Q: What are the two sequences?

A: The target is a pyridoxamine 5'-phosphate oxidase N-terminal domain-containing protein from the Terrabacteria group, possibly just one domain of it: MTTLQEAFELARADQGLAVVATLRADGTIQSSVVNTGVLEHPVTGETVLAFVAHGKVKLANLRTRPQATTTFRRGWQWATVEGRAELAGPDDPQPWLDSERLRLLLREIFVAAGGTHDDWSEFDRVMDADRRTAVLVRPDRIYSNPVAQTSEATGT

The starting binder is a nanobody, numbered sequentially along its chain: QVQLVESGGGLVQAGGSLRLSCAASGIDFKRYFMAWYRQDPGKQRALVARITRADNTKYDDSVKGRFTISRDNAKNTVHLQMNSLKPEDTAVYYCNARWGRISLNYWGQGTQVTVSS

Predicted complex (target, then binder):
């Protein structure tokens, strides 16, 4: 069984880059690339997949249909995380998170995604100006190609 | 001004019990994960037990079933009940408060636990 941390290892050296898929109201799929990181949920301590978003369509999808499917790849190796998104941001307030802690959470996600920054004040200013939202995905199902079986059998 | 003050350590015979306490000040205690770590001579600190804001617990396998972490948000304290103590439990135990991996991480001074055989 693939853990979230093992799935994320495929993207760790590539700034956590992954494809995330969300559902539109008409049931079609919207896909985009995000910088993801793995962290502990600030309340429950569960291991979650996180990214920072401000794309209107992605956020609108997740507000009403919280299913998020994220796929990592490195060559023929791949892993997919199906899960449920929790949003935290200025337009998605959470009772467990005030504005100061949101600012820190956005920094935590950025660093978990492999980001580095030499001016946290400027980082915070940009995140606030863009009304950036933390997306925390609780995994429901994680699967990947088998290492020994996939590299030879699929070649595709 | 953040302070974590441990108490309750000492010398105890194998099979005995101790209750470690950590009093926190200078933080909004209910918003922090609280933990106990141990440090053996010459080794890095290792997690013993952790309790989240939602009272979800995690234990090192070597102490599971013997140790219980609990918190009292009204008194700003975290406790480690240590039962069925073994000589290998001998270490300095540290209280830890953290919010994130890179932010708001505080440590106590440590308390010695010694379990004689």
């Amino acid at each position: 069984m693939t853990t979230l941390q093992e799935a994320f290892e495929l993207a760790r050296a590539d700034q956590g880059l992954a494809v995330v898929a969300t559902l539109r109201a008409d049931g079609t799929i919207q896909s985009s690339v995000v910088n993801t990181g793995v962290l502990e949920h600030p309340v429950t301590g569960e291991t979650v997949l996180a990214f920072v978003a401000h794309g209107k369509v992605k956020l609108a999808n997740l507000r009403t249909r919280p299913q998020a499917t994220t796929t990592f790849r490195r060559g023929w190796q791949w892993a997919t995380v199906e899960g449920r998104a929790e949003l935290a941001g200025p337009d998605d307030p959470q009772p467990w998170l005030d504005s100061e802690r949101l600012r820190l959470l956005l920094r935590e996600i950025f660093v978990a995604a492999g980001g580095t920054h030499d001016d946290w004040s400027e980082f915070d200013r940009v995140m606030d100006a863009d009304r950036r939202t933390a997306v925390l995905v609780r995994p429901d199902r994680i699967y990947s190609n088998p290492v020994a079986q996939t590299s030879e059998a699929t070649g595709t | 001004q953040v302070q974590l003050v441990e108490s309750g350590g000492g010398l105890v015979q194998a099979g005995g019990s101790l209750r470690l306490s950590c009093a926190a000040s200078g933080i909004d205690f209910k918003r922090y994960f609280m933990a106990w770590y141990r440090q053996d001579p010459g080794k890095q600190r290792a997690l013993v037990a952790r309790i989240t804001r939602a009272d979800n617990t995690k234990y090192d396998d070597s102490v599971k079933g013997r140790f219980t972490i609990s918190r009292d948000n009204a008194k700003n304290t975290v406790h480690l009940q240590m039962n069925s103590l073994k000589p290998e439990d001998t270490a300095v135990y540290y209280c830890n408060a953290r919010w994130g991996r890179i932010s708001l991480n505080y440590w106590g001074q440590g308390t010695q636990v010694t379990v004689s055989s």

Q: Where does it sit?

A: Its CDR1 and CDR2 meet the target's E40 to G45 stretch, largely a loop, while CDR3 lies against a helix carrying the target's R101, L104, E108 and V111. All structures and outcomes here, whether gains, losses or ties, are computed rather than measured. Each mutant is compared with its parent, the best design so far.

Q: Is M to L at position 34 a favourable change for binding?

A: Yes, it is predicted to be highly favourable, and this mutant becomes the parent. Neither side chain at this CDR1 position keeps contact with the target. Nearby, the binder's R31 gains a backbone hydrogen bond to target R101, while its R53 moves near that same positive residue. These shifts hardly explain so large a gain; leucine may act indirectly by settling the loop.

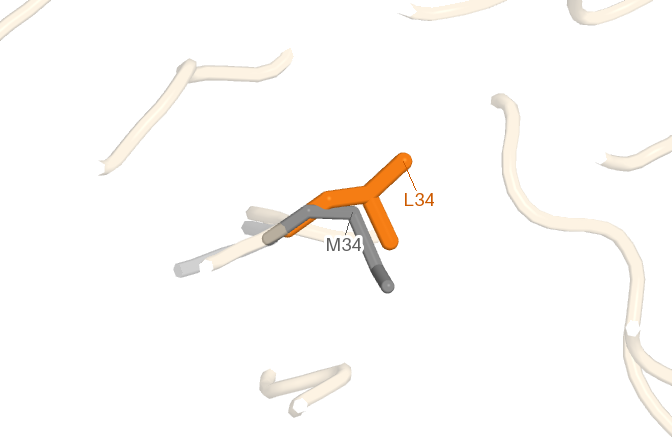
M to L at position 34, with the old side chain gray and the new one orange; target residues, blue in these close-ups, are too distant to appear. Each close-up shows one of several predicted models, with close polar atoms joined by dashes; a bond that most other predictions lack is treated as absent in the text.

Q: Will T to V at position 52 let the binder engage more strongly?

A: No, about as strongly in the model, so the parent stays. In CDR2, threonine hydrogen-bonds to the backbone of target V43 and rests against T44. Valine has a similar shape but no hydroxyl, and only grazes that loop. The binder's R53 also loses its hold on V43, though a new salt bridge from binder K58 to target E40 may compensate.

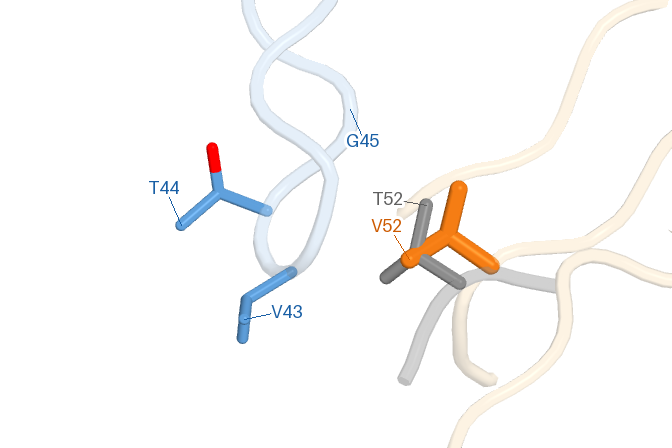
T to V at position 52, beside target V43, T44 and G45.

Q: Could R to L at position 31 weaken the interaction?

A: Unlikely; it is predicted to strengthen it, and leucine is carried forward. The CDR1 arginine forms a salt bridge with target D98, but also presses against the positively charged target R101. Leucine gives up the bridge and only brushes R101, and the binder's R53 no longer sits near that charge either. Relief from repulsion plausibly outweighs the lost bridge.

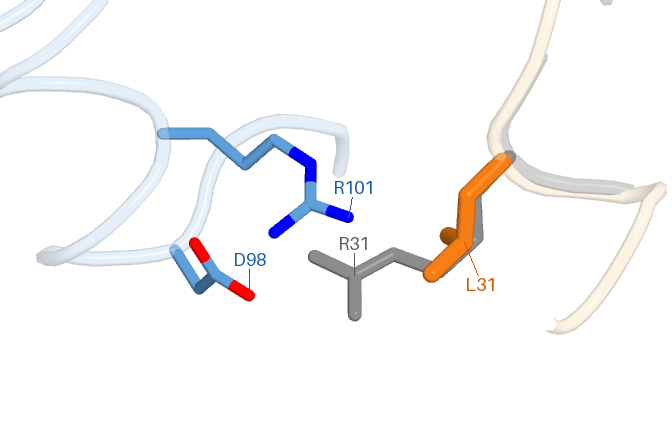
R to L at position 31, with target D98 and R101.

Q: How does a mutant with T to Y at position 52 and I to N at position 102 fare?

A: It is predicted to fare far worse, with no reliable binding arrangement, and is dropped. Tyrosine may crowd the loop that threonine fits against. Asparagine replaces a CDR3 isoleucine that lies against target R107, E108 and V111 with a polar group. Either substitution could be responsible.

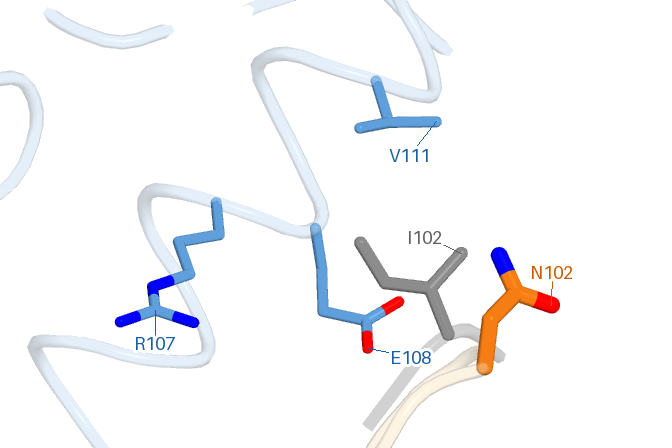
I to N at position 102, with the mutant laid onto the parent's pose near target R107, E108 and V111.

Q: Is R to Y at position 50 better, worse or the same for binding?

A: Worse, by prediction, so arginine stays. In the parent, this CDR2 residue forms a salt bridge with target E40. Tyrosine is uncharged and scarcely reaches the glutamate, so losing that pairing is a likely cost.

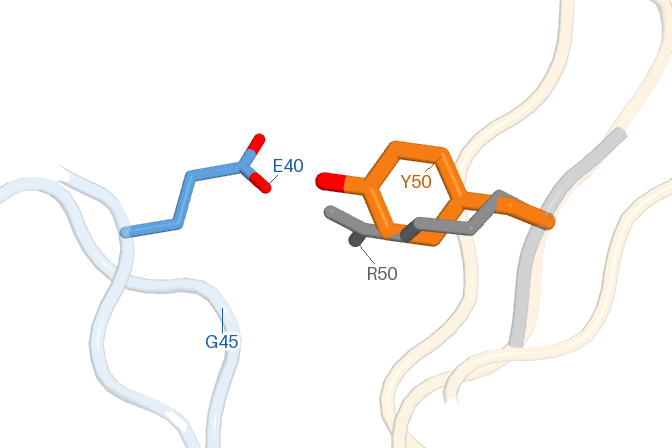
R to Y at position 50, near target E40 and G45.

Q: Is it favourable to combine R to M at position 53 with S to G at position 103?

A: Yes, the pair is predicted to be favourable and enters the parent. In CDR2, methionine keeps arginine's backbone hydrogen bond and packing with target V43, but drops its bond to the target's W96 backbone. In CDR3, glycine gives up serine's hydrogen bonds to target E108, and binder I102 loses its backbone bond there too.

Meanwhile, the binder's W99 trades contact with target L105 for W96 and gains a hydrogen bond to the target's P42 backbone, and binder L31 gains a backbone bond to target R101. Less positive charge or a more flexible CDR3 may permit this reseating, but neither substitution can be credited alone.

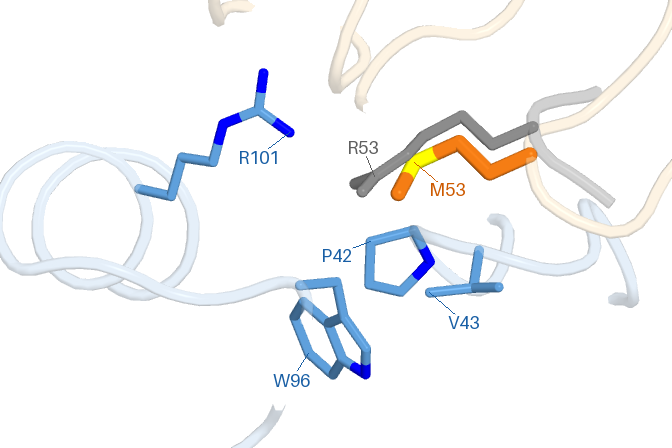
R to M at position 53, with target P42, V43, W96 and R101.

Q: Will L to E at position 31 make the binder engage more strongly?

A: No, less strongly in the model, and leucine stays. Glutamate might seem a natural partner for target R101, yet it forms no salt bridge and merely keeps the backbone hydrogen bond. Binder W99 also loses its bond to target P42. Since leucine outperforms both arginine and glutamate, this spot appears to suit an uncharged side chain.

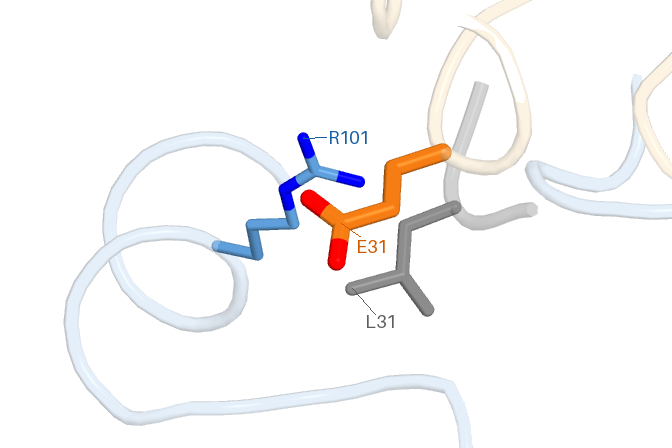
L to E at position 31, beside target R101.

Q: Could R to G at the binder's position 101 weaken the interaction?

A: Unlikely; predicted binding stays similar, and the parent is kept. This CDR3 residue hydrogen-bonds to target E108 through its backbone, which glycine does too. The arginine side chain seems to add little.

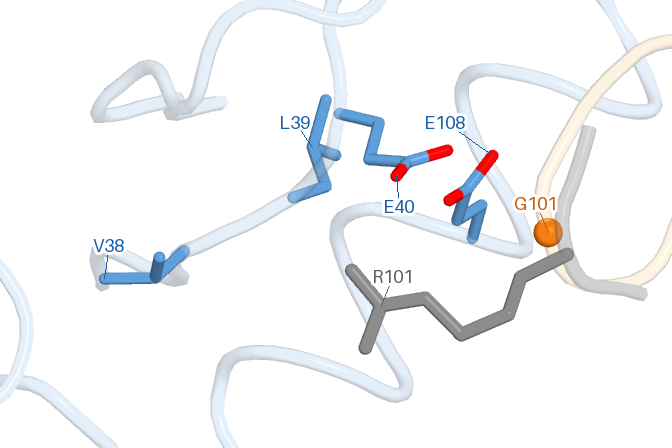
R to G at binder position 101, near target V38, L39, E40 and E108.

Q: How does the mutant with L to H at position 31 and I to K at position 102 compare?

A: It is predicted to fare far worse and is discarded, with no dependable placement on the target. Histidine puts a polar ring near target R101, while lysine brings positive charge to the helix patch beside target R107 and V111. Both mutants that make position 102 polar lose a reliable fit, which suggests isoleucine matters, though each carries another substitution.

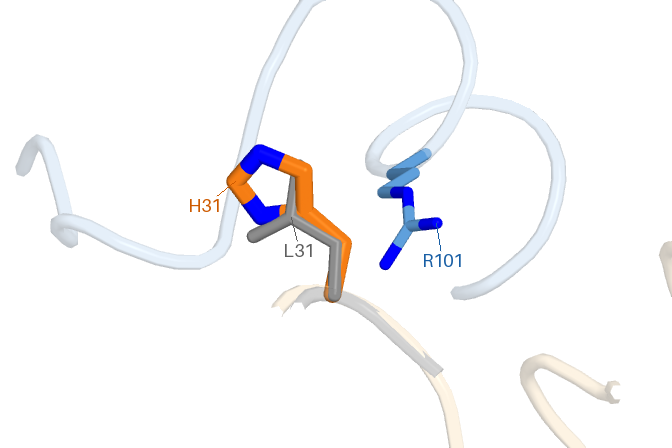
L to H at position 31, with the mutant laid onto the parent's pose beside target R101.

Q: With R to K at position 50 and G to S at position 100, is binding better, worse or the same?

A: Worse, as modelled, so neither is kept. Lysine preserves the salt bridge to target E40, and serine in CDR3 adds a hydrogen bond to target E108, which glycine only skims. However, the binder's R101 and I102 lose their contacts with E108, and its W99 bonds to the backbone of target R101 instead of P42. CDR3 seems to shift unhelpfully, but the two effects cannot be separated.

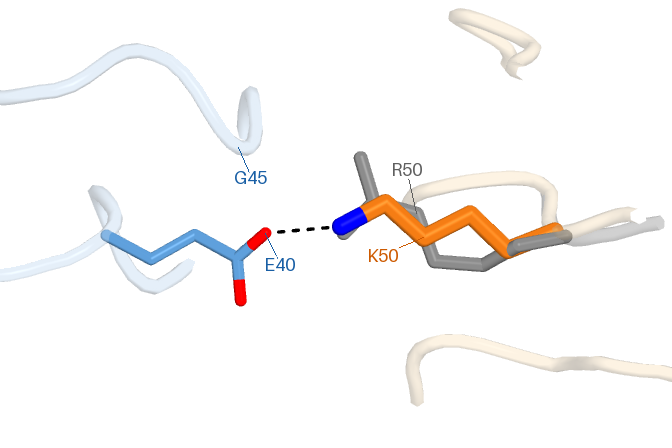
R to K at position 50, near target E40 and G45.

Q: Is T to S at position 52 favourable?

A: It is predicted to be neutral, so threonine remains. Serine keeps the hydrogen bond to the target's V43 backbone and the contact with T44, and adds a bond to the T44 backbone. Binder F33 now touches T44 too. With valine also tolerated, compact size seems to matter more here than extra hydrogen bonds.

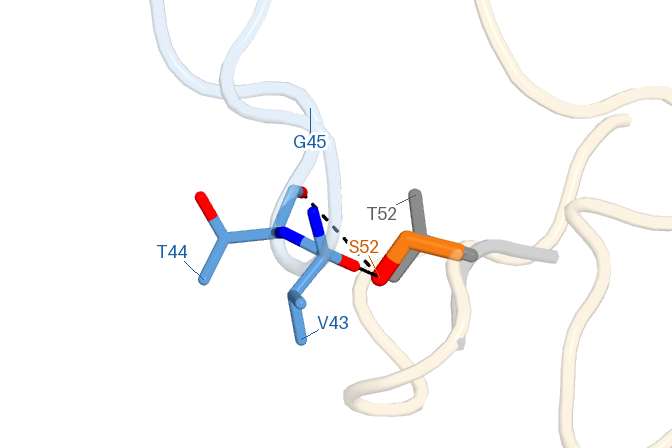
T to S at position 52, beside target V43, T44 and G45.

Q: Will T to N at position 52 give stronger engagement?

A: No, it is computed to be far weaker and is set aside. Asparagine bonds to the target's T44 backbone, but loses threonine's bond to V43 and its packing on T44. Binder A54 also leaves T44, and binder L31 and W99 lose their hydrogen bonds, despite new CDR3 backbone bonds to target E108. The larger amide probably fits poorly where threonine, serine and valine all sit comfortably.

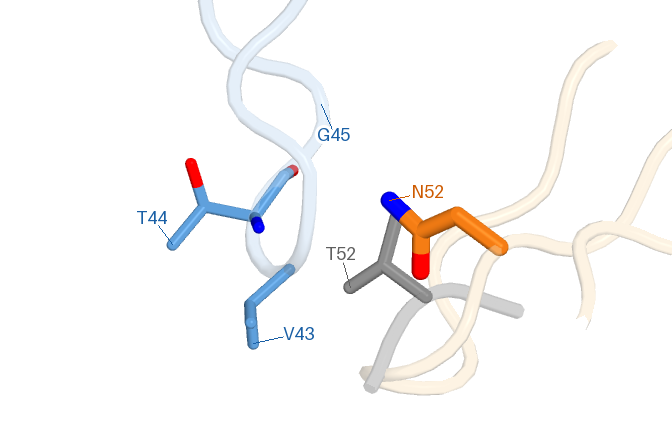
T to N at position 52, beside target V43, T44 and G45.

Q: Could Y to E at position 32 weaken the interaction?

A: Yes, the prediction is a large weakening, so tyrosine stays. This CDR1 residue only grazes target R101, and glutamate makes no lasting contact. Yet the binder's R50 loses its salt bridge to target E40, and its L31 and W99 lose their hydrogen bonds. The ring may support the surrounding binder loops.

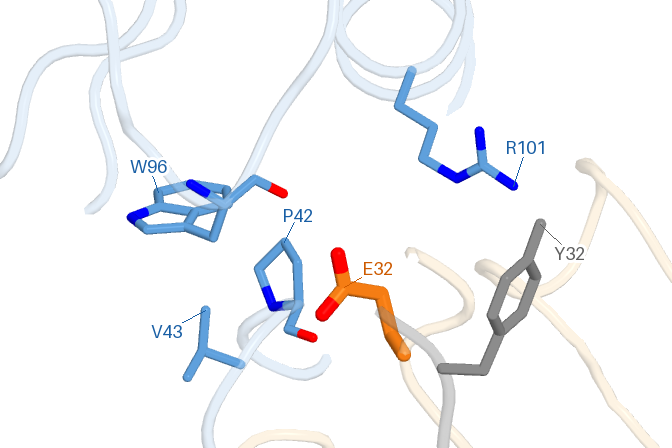
Y to E at position 32, with target P42, V43, W96 and R101.

Q: How does F to Q at position 33 fare against the parent?

A: Far worse in the model, and it is not kept. The CDR1 phenylalanine lies against target P42, V43 and G45, a surface well suited to a nonpolar ring. Glutamine holds none of these contacts, and the hydrogen bonds from binder L31 and W99 go too. The ring likely anchors the binder on this loop.

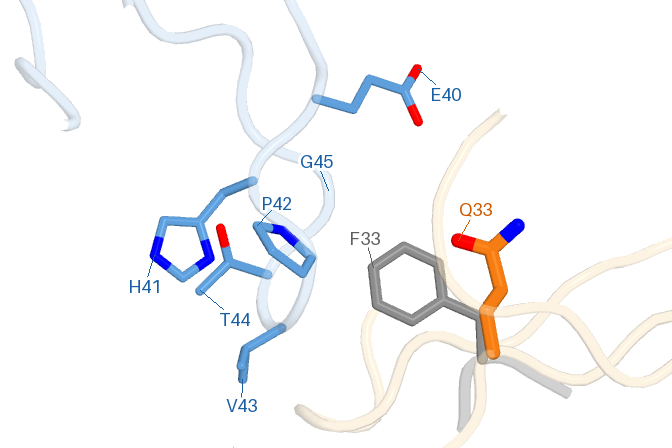
F to Q at position 33, along the target's E40 to G45 stretch.

Q: Is F to Y at position 33 better, worse or the same?

A: Far worse by prediction, so phenylalanine stays. Tyrosine still rests on target P42 and G45 and adds hydrogen bonds to the target's H41 and G45 backbone. But it loses V43, and binder L31 and W99 again lose their bonds. Accommodating the hydroxyl may displace the ring, so being aromatic does not appear to be enough.

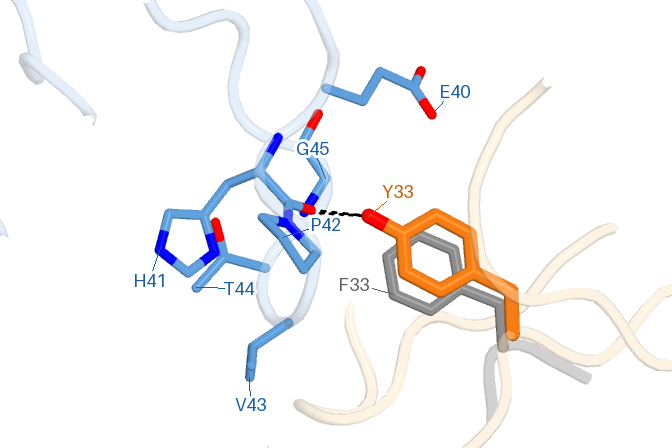
F to Y at position 33, along the target's E40 to G45 stretch.

Q: Is A to L at position 54 a favourable change?

A: No, it is predicted to be unfavourable, and alanine is retained. Both side chains touch target V43 and T44, but with leucine the backbone hydrogen bond to V43 disappears, as does binder W99's bond to target P42. The added bulk probably holds CDR2 away from the loop.

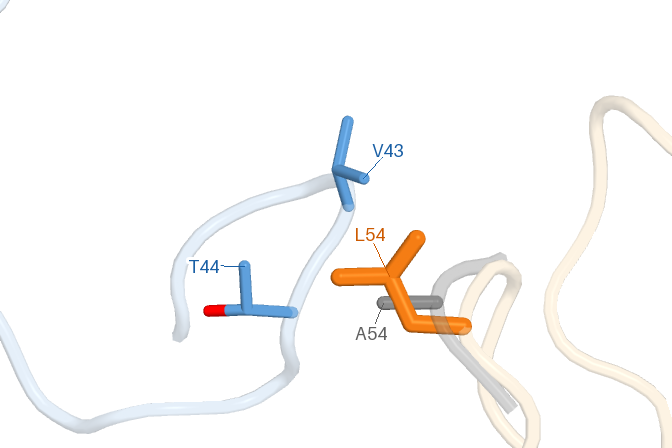
A to L at position 54, against target V43 and T44.

Q: Will W to Q at position 99 let the binder engage more strongly?

A: No, much less strongly in the model, so tryptophan stays. This CDR3 residue nestles among target P42, W96 and R101 and hydrogen-bonds to the P42 backbone. Glutamine keeps only the contact with R101, and binder L31 loses its backbone bond. It seems to lack the broad surface needed to span loop and helix.

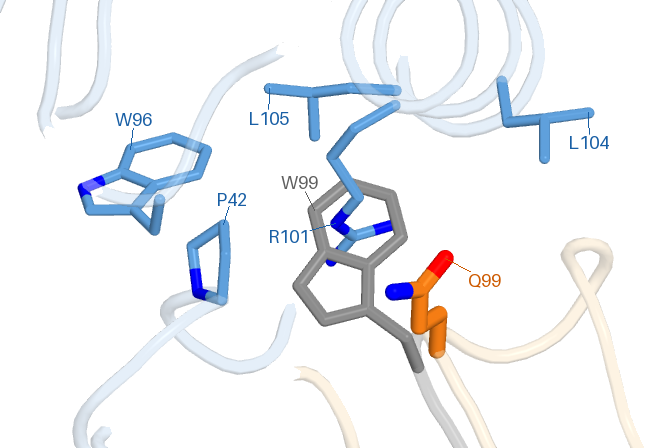
W to Q at position 99, with target P42, W96, R101, L104 and L105.

Q: Which design is best overall?

A: The one combining R to L at position 31, M to L at position 34, R to M at position 53 and S to G at position 103. It is predicted to bind far better than the start, with a confidently modelled interface: QVQLVESGGGLVQAGGSLRLSCAASGIDFKLYFLAWYRQDPGKQRALVARITMADNTKYDDSVKGRFTISRDNAKNTVHLQMNSLKPEDTAVYYCNARWGRIGLNYWGQGTQVTVSS

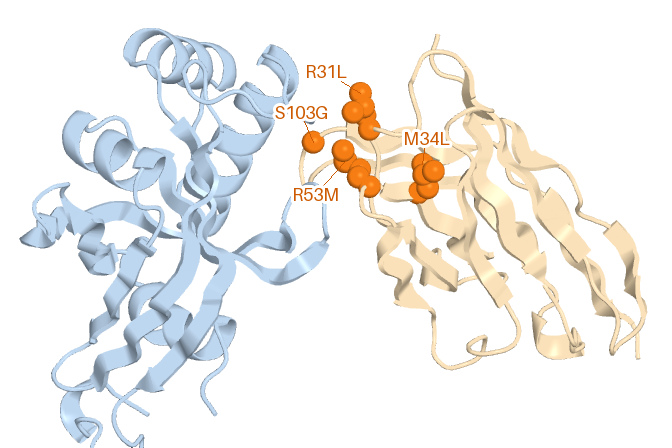
The whole final complex, with the target pale blue, the binder pale orange and the side chains that differ from the start as orange spheres.

Q: What does this target want from a binder?

A: The predictions favour a close fit to the target's P42 to G45 loop: phenylalanine at binder position 33, a compact threonine, serine or valine at 52, and alanine at 54, with the backbones of 53 and 54 bonding to target V43. They also favour tryptophan at 99 between loop and helix, arginine at 50 facing target E40, and probably a nonpolar residue at 102 against the helix.

Around that core, they favour leucine at binder positions 31 and 34, tyrosine at 32, and methionine at 53 together with glycine at 103, while the binder's side chain at 101 appears dispensable. They argue against either charge at 31, glutamate at 32, added bulk at 52 or 54, polar groups at 33, and new hydrogen bonds gained at the expense of existing packing.